Researcher: The target is an anti-sigma factor antagonist from Streptomyces: MSDDARIRRASEFRTEMCATQGEAVVTVTGEIDLMTSPILRAALEEAMADRPHHLEVDFAHVTFCDCAGLTALLRARAAARQAGASFTLVHVDAPTVIRLFDLTEAGPLFGLKLAAA

The starting nanobody, numbered sequentially along its chain, is: ELQLVESGGGLVQAGGSLTVSCAASGFAISTLNMGWSRQAPGKERELVAMITTDGTTRYADTVEGRFTISRDNAKNTLYLQMNSLKPEDTAMYYCVALLVRRSPRVVTAKLYWGQGTQVTVSG

The two are predicted to dock like this:
């Protein structure tokens, strides 16, 4: 009942990149779906263009993620591995996101310690 | 301020066709990525079609080949032509627009939604 009313007016999606000394952190805020996943993909590609040794993606403020979002993360992980960089996904806290990662068995690919559902 | 108003929904028999429209104000639709999202009662919303500013279109697998998204920039109106309709297409259809702002380290996107128009497919 209540969740649909908030979504129907306007919502915000944001990516923010911070880079220091070969470390890149992309912080993601909001819902990741087919409309917003291209923005996430571009942010991750731009973060990798600076050739970091390590790319971290911070999901603390992600409230929803579907298969389009998971695909963007998998592509970024593959790109990082091909470039010799490490890749981590941190703060996967929203229950719906944890469930997606559990159902798809994607957690181990990102080194995640997910709570058992 | 961007406003989106859908119209053209209604009752249609299975196998039939229907076009829904979205009139936009506040921004030229040529500058926006836009799409159509639908939600049936008790189901998650689904983005069924989108069109980017350069005119590239994408469709969900569930509607590909049956639905066509288009726009008329002079009328500032987005369209969804729905053919070969099935009962499973019954849903509230929402017009969606993505307004993106970029800076060197931050990309913010605001998603705007219309009030929706109901499409009901009988049979």
């Amino acid at each position: 009942m209540s969740d649909d009313a908030r979504i129907r007016r306007a919502s915000e999606f944001r990516t923010e990149m911070c880079a220091t000394q070969g470390e890149a952190v992309v912080t993601v805020t909001g819902e990741i779906d087919l409309m917003t996943s291209p923005i996430l993909r571009a942010a991750l590609e731009e973060a990798m263009a600076d050739r970091p040794h390590h790319l971290e993606v911070d999901f603390a403020h992600v409230t929803f993620c579907d298969c389009a979002g998971l695909t963007a993360l998998l592509r970024a992980r593959a790109a990082a591995r091909q470039a010799g960089a490490s890749f981590t996904l941190v703060h996967v806290d929203a229950p719906t996101v944890i469930r997606l990662f559990d159902l798809t068995e994607a957690g181990p690919l990102f080194g995640l310690k997910l709570a058992a559902a | 301020e961007l406003q989106l108003v859908e119209s053209g929904g209604g009752l249609v028999q299975a196998g039939g066709s229907l076009t829904v429209s979205c009139a936009a104000s506040g921004f030229a639709i040529s500058t926006l990525n836009m799409g159509w999202s639908r939600q049936a009662p008790g189901k998650e919303r689904e983005l069924v079609a989108m069109i980017t500013t350069d005119g590239t279109t994408r469709y969900a697998d569930t509607v590909e080949g049956r639905f066509t998204i288009s726009r008329d920039n002079a009328k500032n109106t987005l369209y969804l032509q729905m053919n070969s309709l099935k009962p499973e297409d019954t849903a509230m259809y929402y017009c969606v627009a993505l307004l993106v702002r970029r800076s060197p380290r931050v990309v913010t996107a605001k998603l705007y939604w219309g009030q929706g128009t109901q499409v009901t497919v009988s049979g």

Modeller: All structures and binding outcomes here are predictions, with no measurements behind them.

Researcher: In the binder's CDR3, Val100 grazes target Ile39, while Arg102 has no lasting contact. Is V100I+R102H likely to make the binder stickier?

Modeller: No, likely unchanged, so the start remains the parent. Ile100 rests more fully against target Ile39, to no evident benefit, and His102 finds no partner.

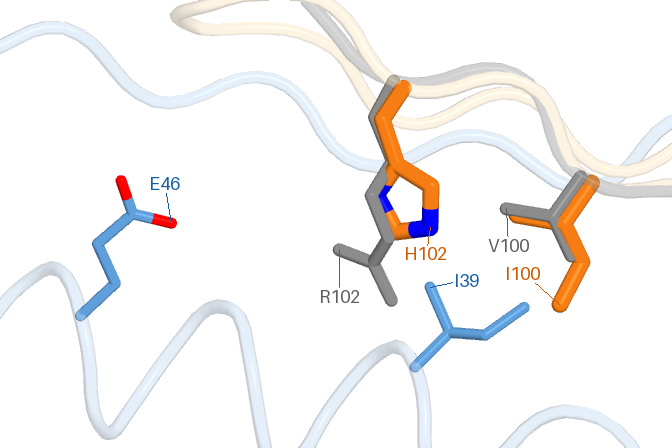
V100I+R102H near target Ile39 and Glu46, with old side chains gray, new ones orange and target residues blue. Throughout, dashed lines are the polar contacts of just the one model drawn; the text goes by what most predictions agree on, which may be fewer bonds.

Researcher: CDR3's Leu98 lies against target Met35. Does L98Q strengthen or weaken the complex?

Modeller: It strengthens the predicted complex greatly, and this design becomes the parent. Gln98 still touches target Met35 and also hydrogen-bonds to its backbone, which a leucine side chain cannot do. That probably explains the gain, perhaps helped by a new bond from binder Arg105 to target Met17's backbone.

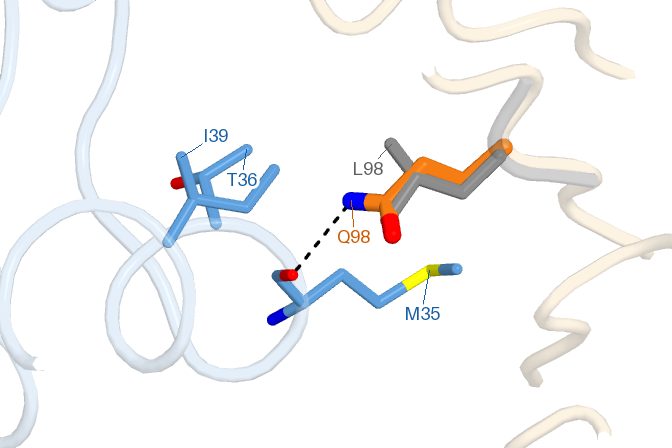
L98Q beside target Met35, Thr36 and Ile39.

Researcher: Gln98 now holds target Met35, while CDR3's Leu111 pairs backbones with target Ser11 and touches Thr36. Tighter or looser after Q98E+L111F?

Modeller: Looser, as modelled. Phe111 adds contact with target Met35, but Glu98 loses the hydrogen bond, plausibly because it lacks glutamine's amide donor. Binder Arg45 also loses a salt bridge to target Asp33, and binder Trp113 its backbone bond to target Arg9. Neither replacement can be blamed alone.

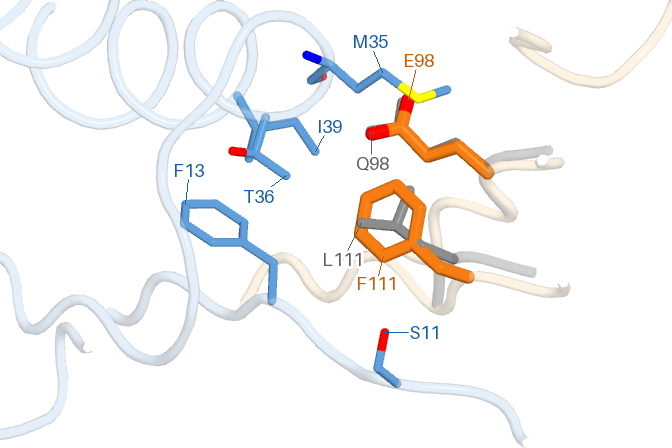
Q98E+L111F with target Ser11, Met35 and Thr36.

Researcher: CDR3's Ala109 pairs backbones with target Phe13, near Leu111 on target Ser11 and Thr36. Is A109V+L111I likely to make the binder stickier?

Modeller: No, likely less sticky. The pairing survives and Val109 meets target Phe13 and Ile39, but Ile111 leaves target Thr36 and binder Arg105 loses its added bond. Branching close to the backbone may fit poorly at either position.

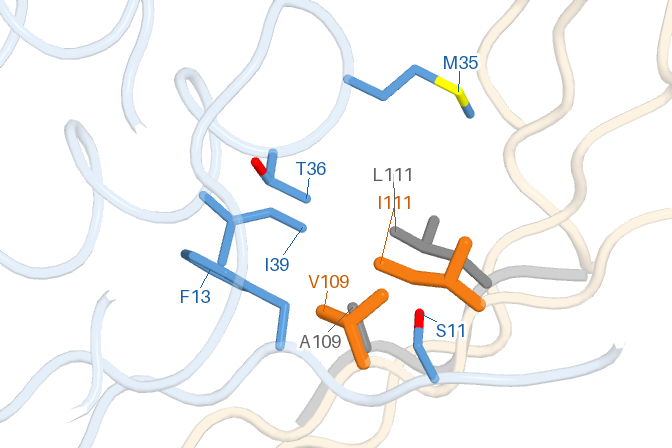
A109V+L111I with target Ser11, Phe13, Thr36 and Ile39.

Researcher: Leu32 in CDR1 makes no consistent target contact. Does L32Y strengthen or weaken the complex?

Modeller: It is predicted to strengthen it, so Tyr32 joins Gln98 in the parent. The tyrosine also stays off the target, but binder Arg58 now meets target Pro38, and binder Val100 meets target Ile39. The effect may be indirect, through loop positioning.

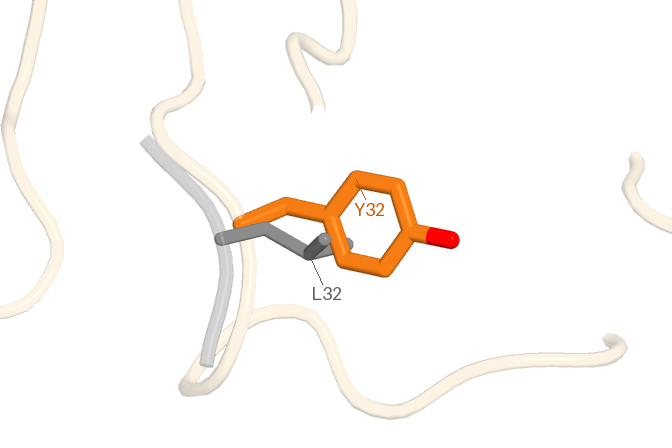
L32Y, with no target residue close enough to draw.

Researcher: Its neighbour Asn33 brushes target Met35. Tighter or looser after N33W?

Modeller: Looser, by prediction. Trp33 reaches target Pro38, so contacts alone don't explain the loss; the large ring may be hard to accommodate.

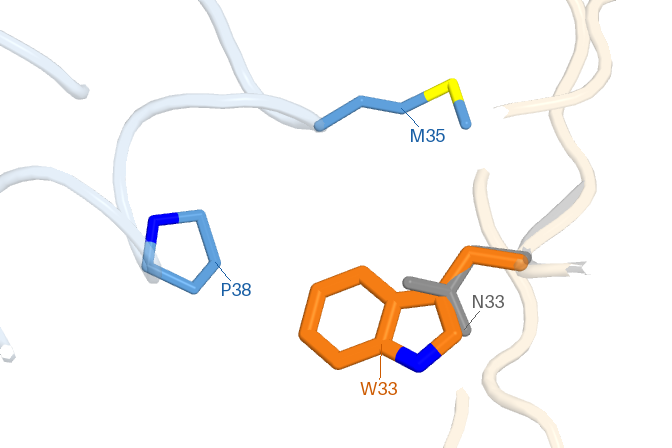
N33W beside target Met35 and Pro38.

Researcher: Binder Ala109 bonds to the backbone of target Phe13. Is A109H likely to make the binder stickier?

Modeller: No, likely far less sticky. The binder docks differently, with His109 pairing backbones with target Thr15, touching Ile39 and hydrogen-bonding to Glu46. The original arrangement probably has no room for a ring here.

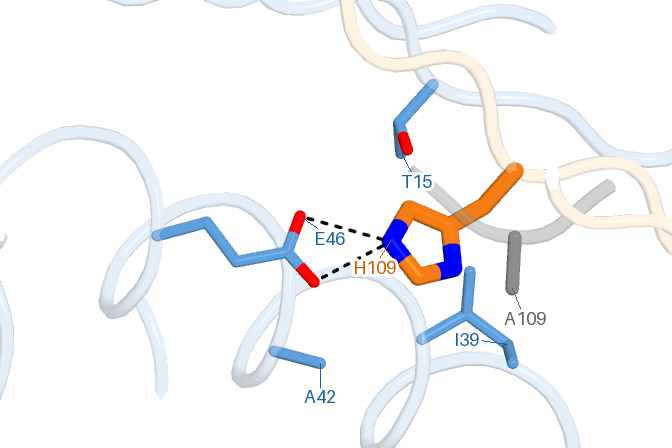
A109H near target Thr15, Ile39 and Glu46, with the old binder laid onto the new pose.

Researcher: CDR2's Met50 sits against target Leu34 and Met35. Does M50L strengthen or weaken the complex?

Modeller: It weakens the modelled complex. Leu50 keeps only target Met35. Binder Arg58 loses its hold on target Leu34's backbone and Pro38, and sits near the like charge of target Arg41. Methionine's longer, flexible chain may follow this target loop better.

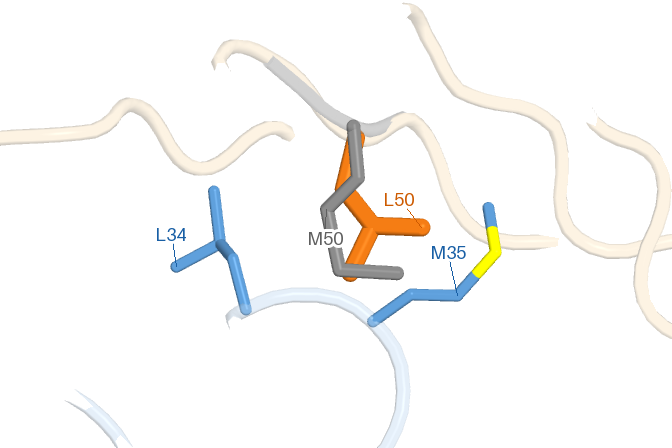
M50L beside target Leu34 and Met35.

Researcher: The binder's Met34, in CDR1, only skims target Met35. Tighter or looser after M34V?

Modeller: Much looser, the predictions say. Val34 skims the same residue, while binder Met50 loses target Leu34. This position usually points into a nanobody's core, so shortening it may undermine the binding surface.

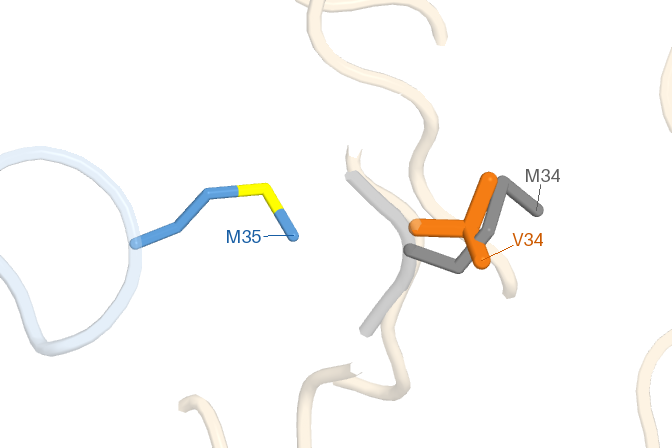
M34V near target Met35.

Researcher: In CDR3, Arg105 pairs backbones with target Met17, and Tyr112 covers target Ala10. Is R105W+Y112V likely to make the binder stickier?

Modeller: No, likely far less sticky. Trp105 keeps the pairing and leans on target Met17, but Val112 merely brushes target Arg9. Elsewhere, contact with target Phe13 grows while contacts with Pro38, Ile39 and Phe64 are lost. Removing the tyrosine ring is a plausible cause, though not an isolated one.

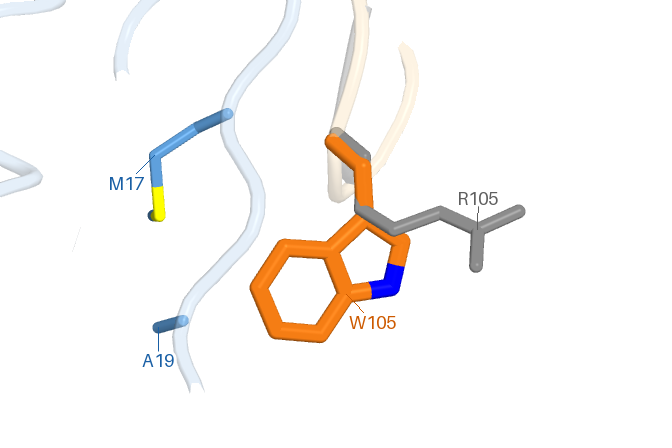
R105W beside target Met17 and Ala19.

Researcher: Val96 in CDR3 touches target Met35. Does V96L strengthen or weaken the complex?

Modeller: It sharply weakens the computed complex. Leu96 still touches that methionine; binder Thr108 gains target Arg14, while binder Arg58 loses target Pro38. The extra carbon may crowd an already snug site.

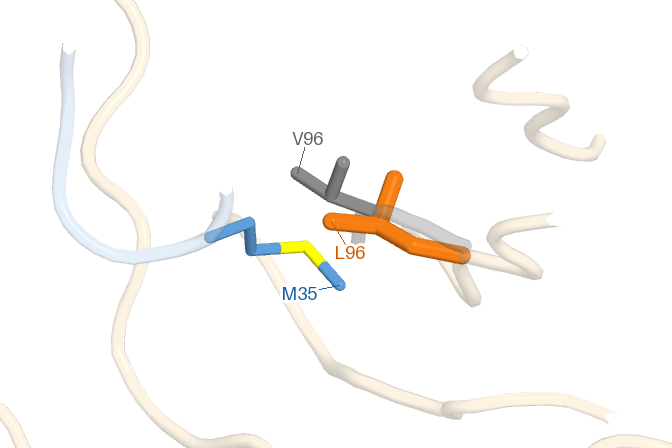
V96L beside target Met35.

Researcher: Binder Asn33 grazes target Met35, and binder Leu111 pairs with target Ser11. Tighter or looser after N33Y+L111T?

Modeller: Predicted to be much looser. Tyr33 has no stable contact, and Thr111 keeps the backbone bond. Binder Glu44 leaves target Phe64, and binder Arg58 loses its bond to target Leu34. Added bulk at 33 or less hydrophobic surface at 111 could be responsible.

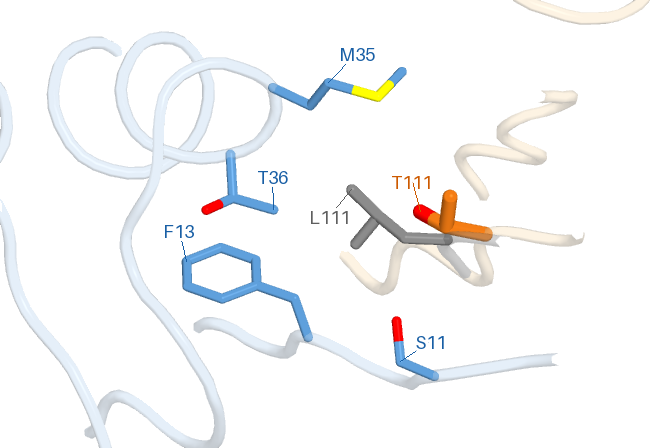
L111T with target Ser11, Phe13, Met35 and Thr36.

Researcher: CDR3's Val107 pairs backbones with target Thr15 and touches Ile39, while binder Thr108 lies against target Glu12. Is V107E+T108N likely to make the binder stickier?

Modeller: No, likely far less sticky. Glu107 keeps valine's contacts, but placing a charge against hydrophobic isoleucine is probably costly. Asn108 only skims target Glu12, Phe13 and Arg14, and may share the blame.

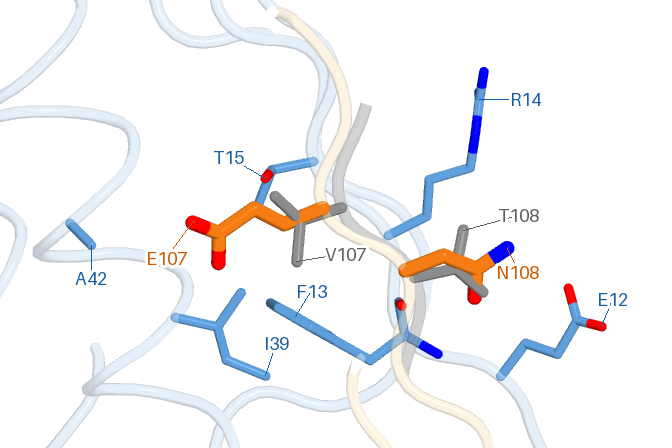
V107E+T108N with target Glu12, Thr15 and Ile39.

Researcher: Binder Asn33 has only glancing contact with target Met35. Does N33M strengthen or weaken the complex?

Modeller: It is expected to weaken it. Met33 settles against target Met35, but binder Leu47 loses target Asp33, and binder Arg58 loses target Leu34 and Pro38. Every larger residue tried here accompanies a loss, suggesting that bulk disturbs the surrounding fit.

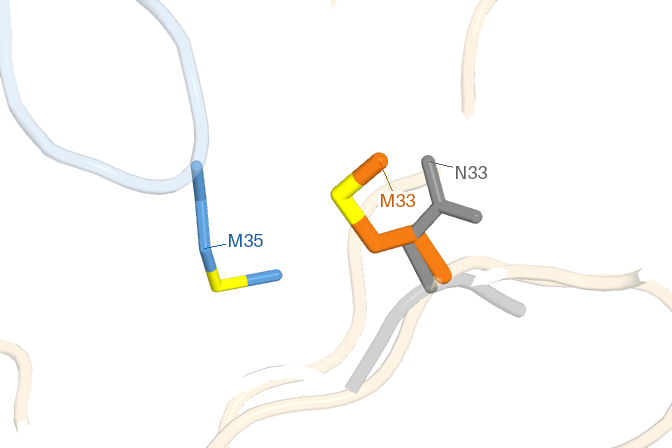
N33M beside target Met35.

Researcher: Binder Arg105 meets target Met17 backbone to backbone. Tighter or looser after R105N?

Modeller: Neither, really, as predicted, so the parent keeps arginine. Asn105 preserves the bond and rests against target Met17. The backbone seems to matter more here than the charge.

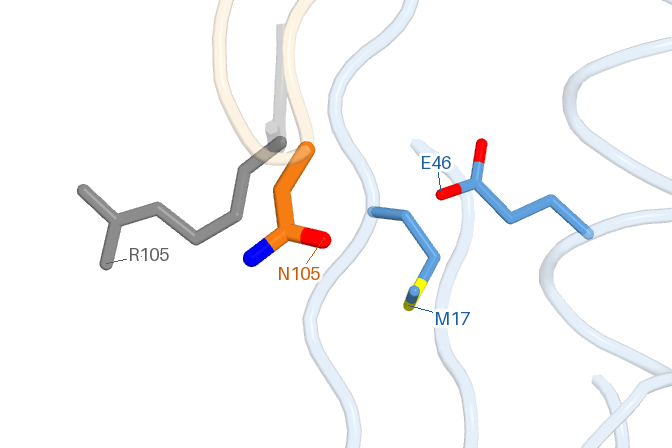
R105N near target Met17 and Glu46.

Researcher: Neither Ile29 in CDR1 nor Arg101 in CDR3 stays in touch with the target. Is I29F+R101L likely to make the binder stickier?

Modeller: Yes, likely stickier, and both replacements enter the parent. Neither new residue engages the target, and binder Glu44 loses target Phe64. The contacts don't explain the gain or show which replacement matters.

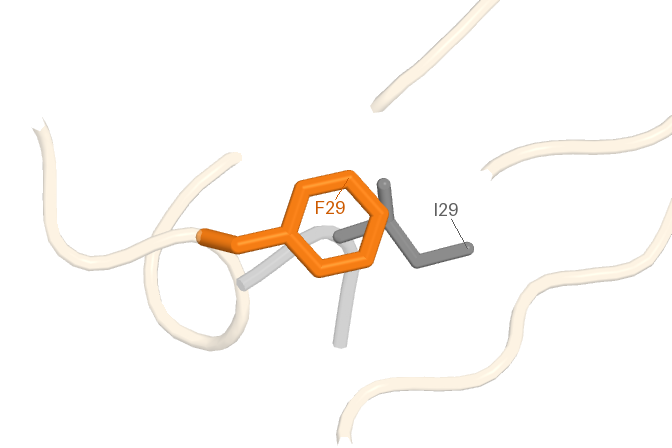
I29F, with no target residue close enough to draw.

Researcher: Binder Met50 and Gln98 both touch target Met35, with Gln98 bonding to its backbone. Does M50E+Q98R strengthen or weaken the complex?

Modeller: It greatly weakens the predicted complex. Glu50 loses touch with the target, and Arg98 meets target Met35 without the hydrogen bond. Contacts with target Asp33 and Pro38 also disappear. Charged side chains probably suit this hydrophobic spot poorly, though their separate effects are unknown.

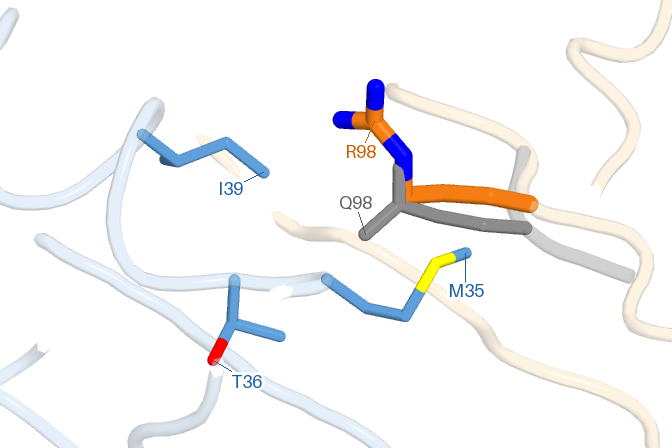
Q98R beside target Met35, Thr36 and Ile39.

Researcher: Which design is best overall?

Modeller: The one carrying I29F+L32Y+L98Q+R101L, predicted to bind far better than the start, with a confidently modelled interface: ELQLVESGGGLVQAGGSLTVSCAASGFAFSTYNMGWSRQAPGKERELVAMITTDGTTRYADTVEGRFTISRDNAKNTLYLQMNSLKPEDTAMYYCVAQLVLRSPRVVTAKLYWGQGTQVTVSG

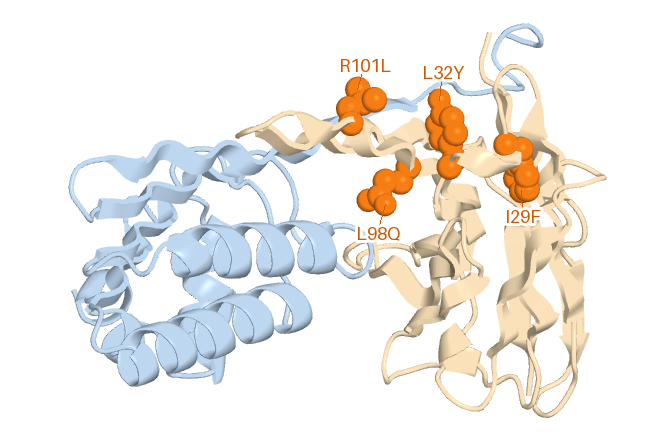
The whole final complex, with the target pale blue, the binder pale orange and side chains that differ from the start as orange spheres.

Researcher: What does this target want from a binder?

Modeller: The predictions favor a strand running from CDR3 into the framework, whose residues 105, 107, 109, 111 and 113 pair backbones with target Met17, Thr15, Phe13, Ser11 and Arg9. Position 109 does best small, while 105 accepts arginine or asparagine. Hydrophobic Val107 and Leu111, along with Thr108 and aromatic Tyr112, look worth keeping, though that evidence comes from paired replacements.

They also favor surrounding target Met35 with the binder's hydrophobic Leu47, Met50 and Val96, plus a neutral amide at 98 to bond with its backbone. Nearby, binder Arg45 forms a salt bridge with target Glu31, and binder Arg58 holds target Leu34 and Pro38. Away from direct contact, the binder benefits from Tyr32 and from Phe29 with Leu101.

The binder changes to avoid, on these predictions, are extra bulk at 33, 96 or 109, shorter branched residues in place of Met34 or Met50, and probably charges at 50, 98 or 107.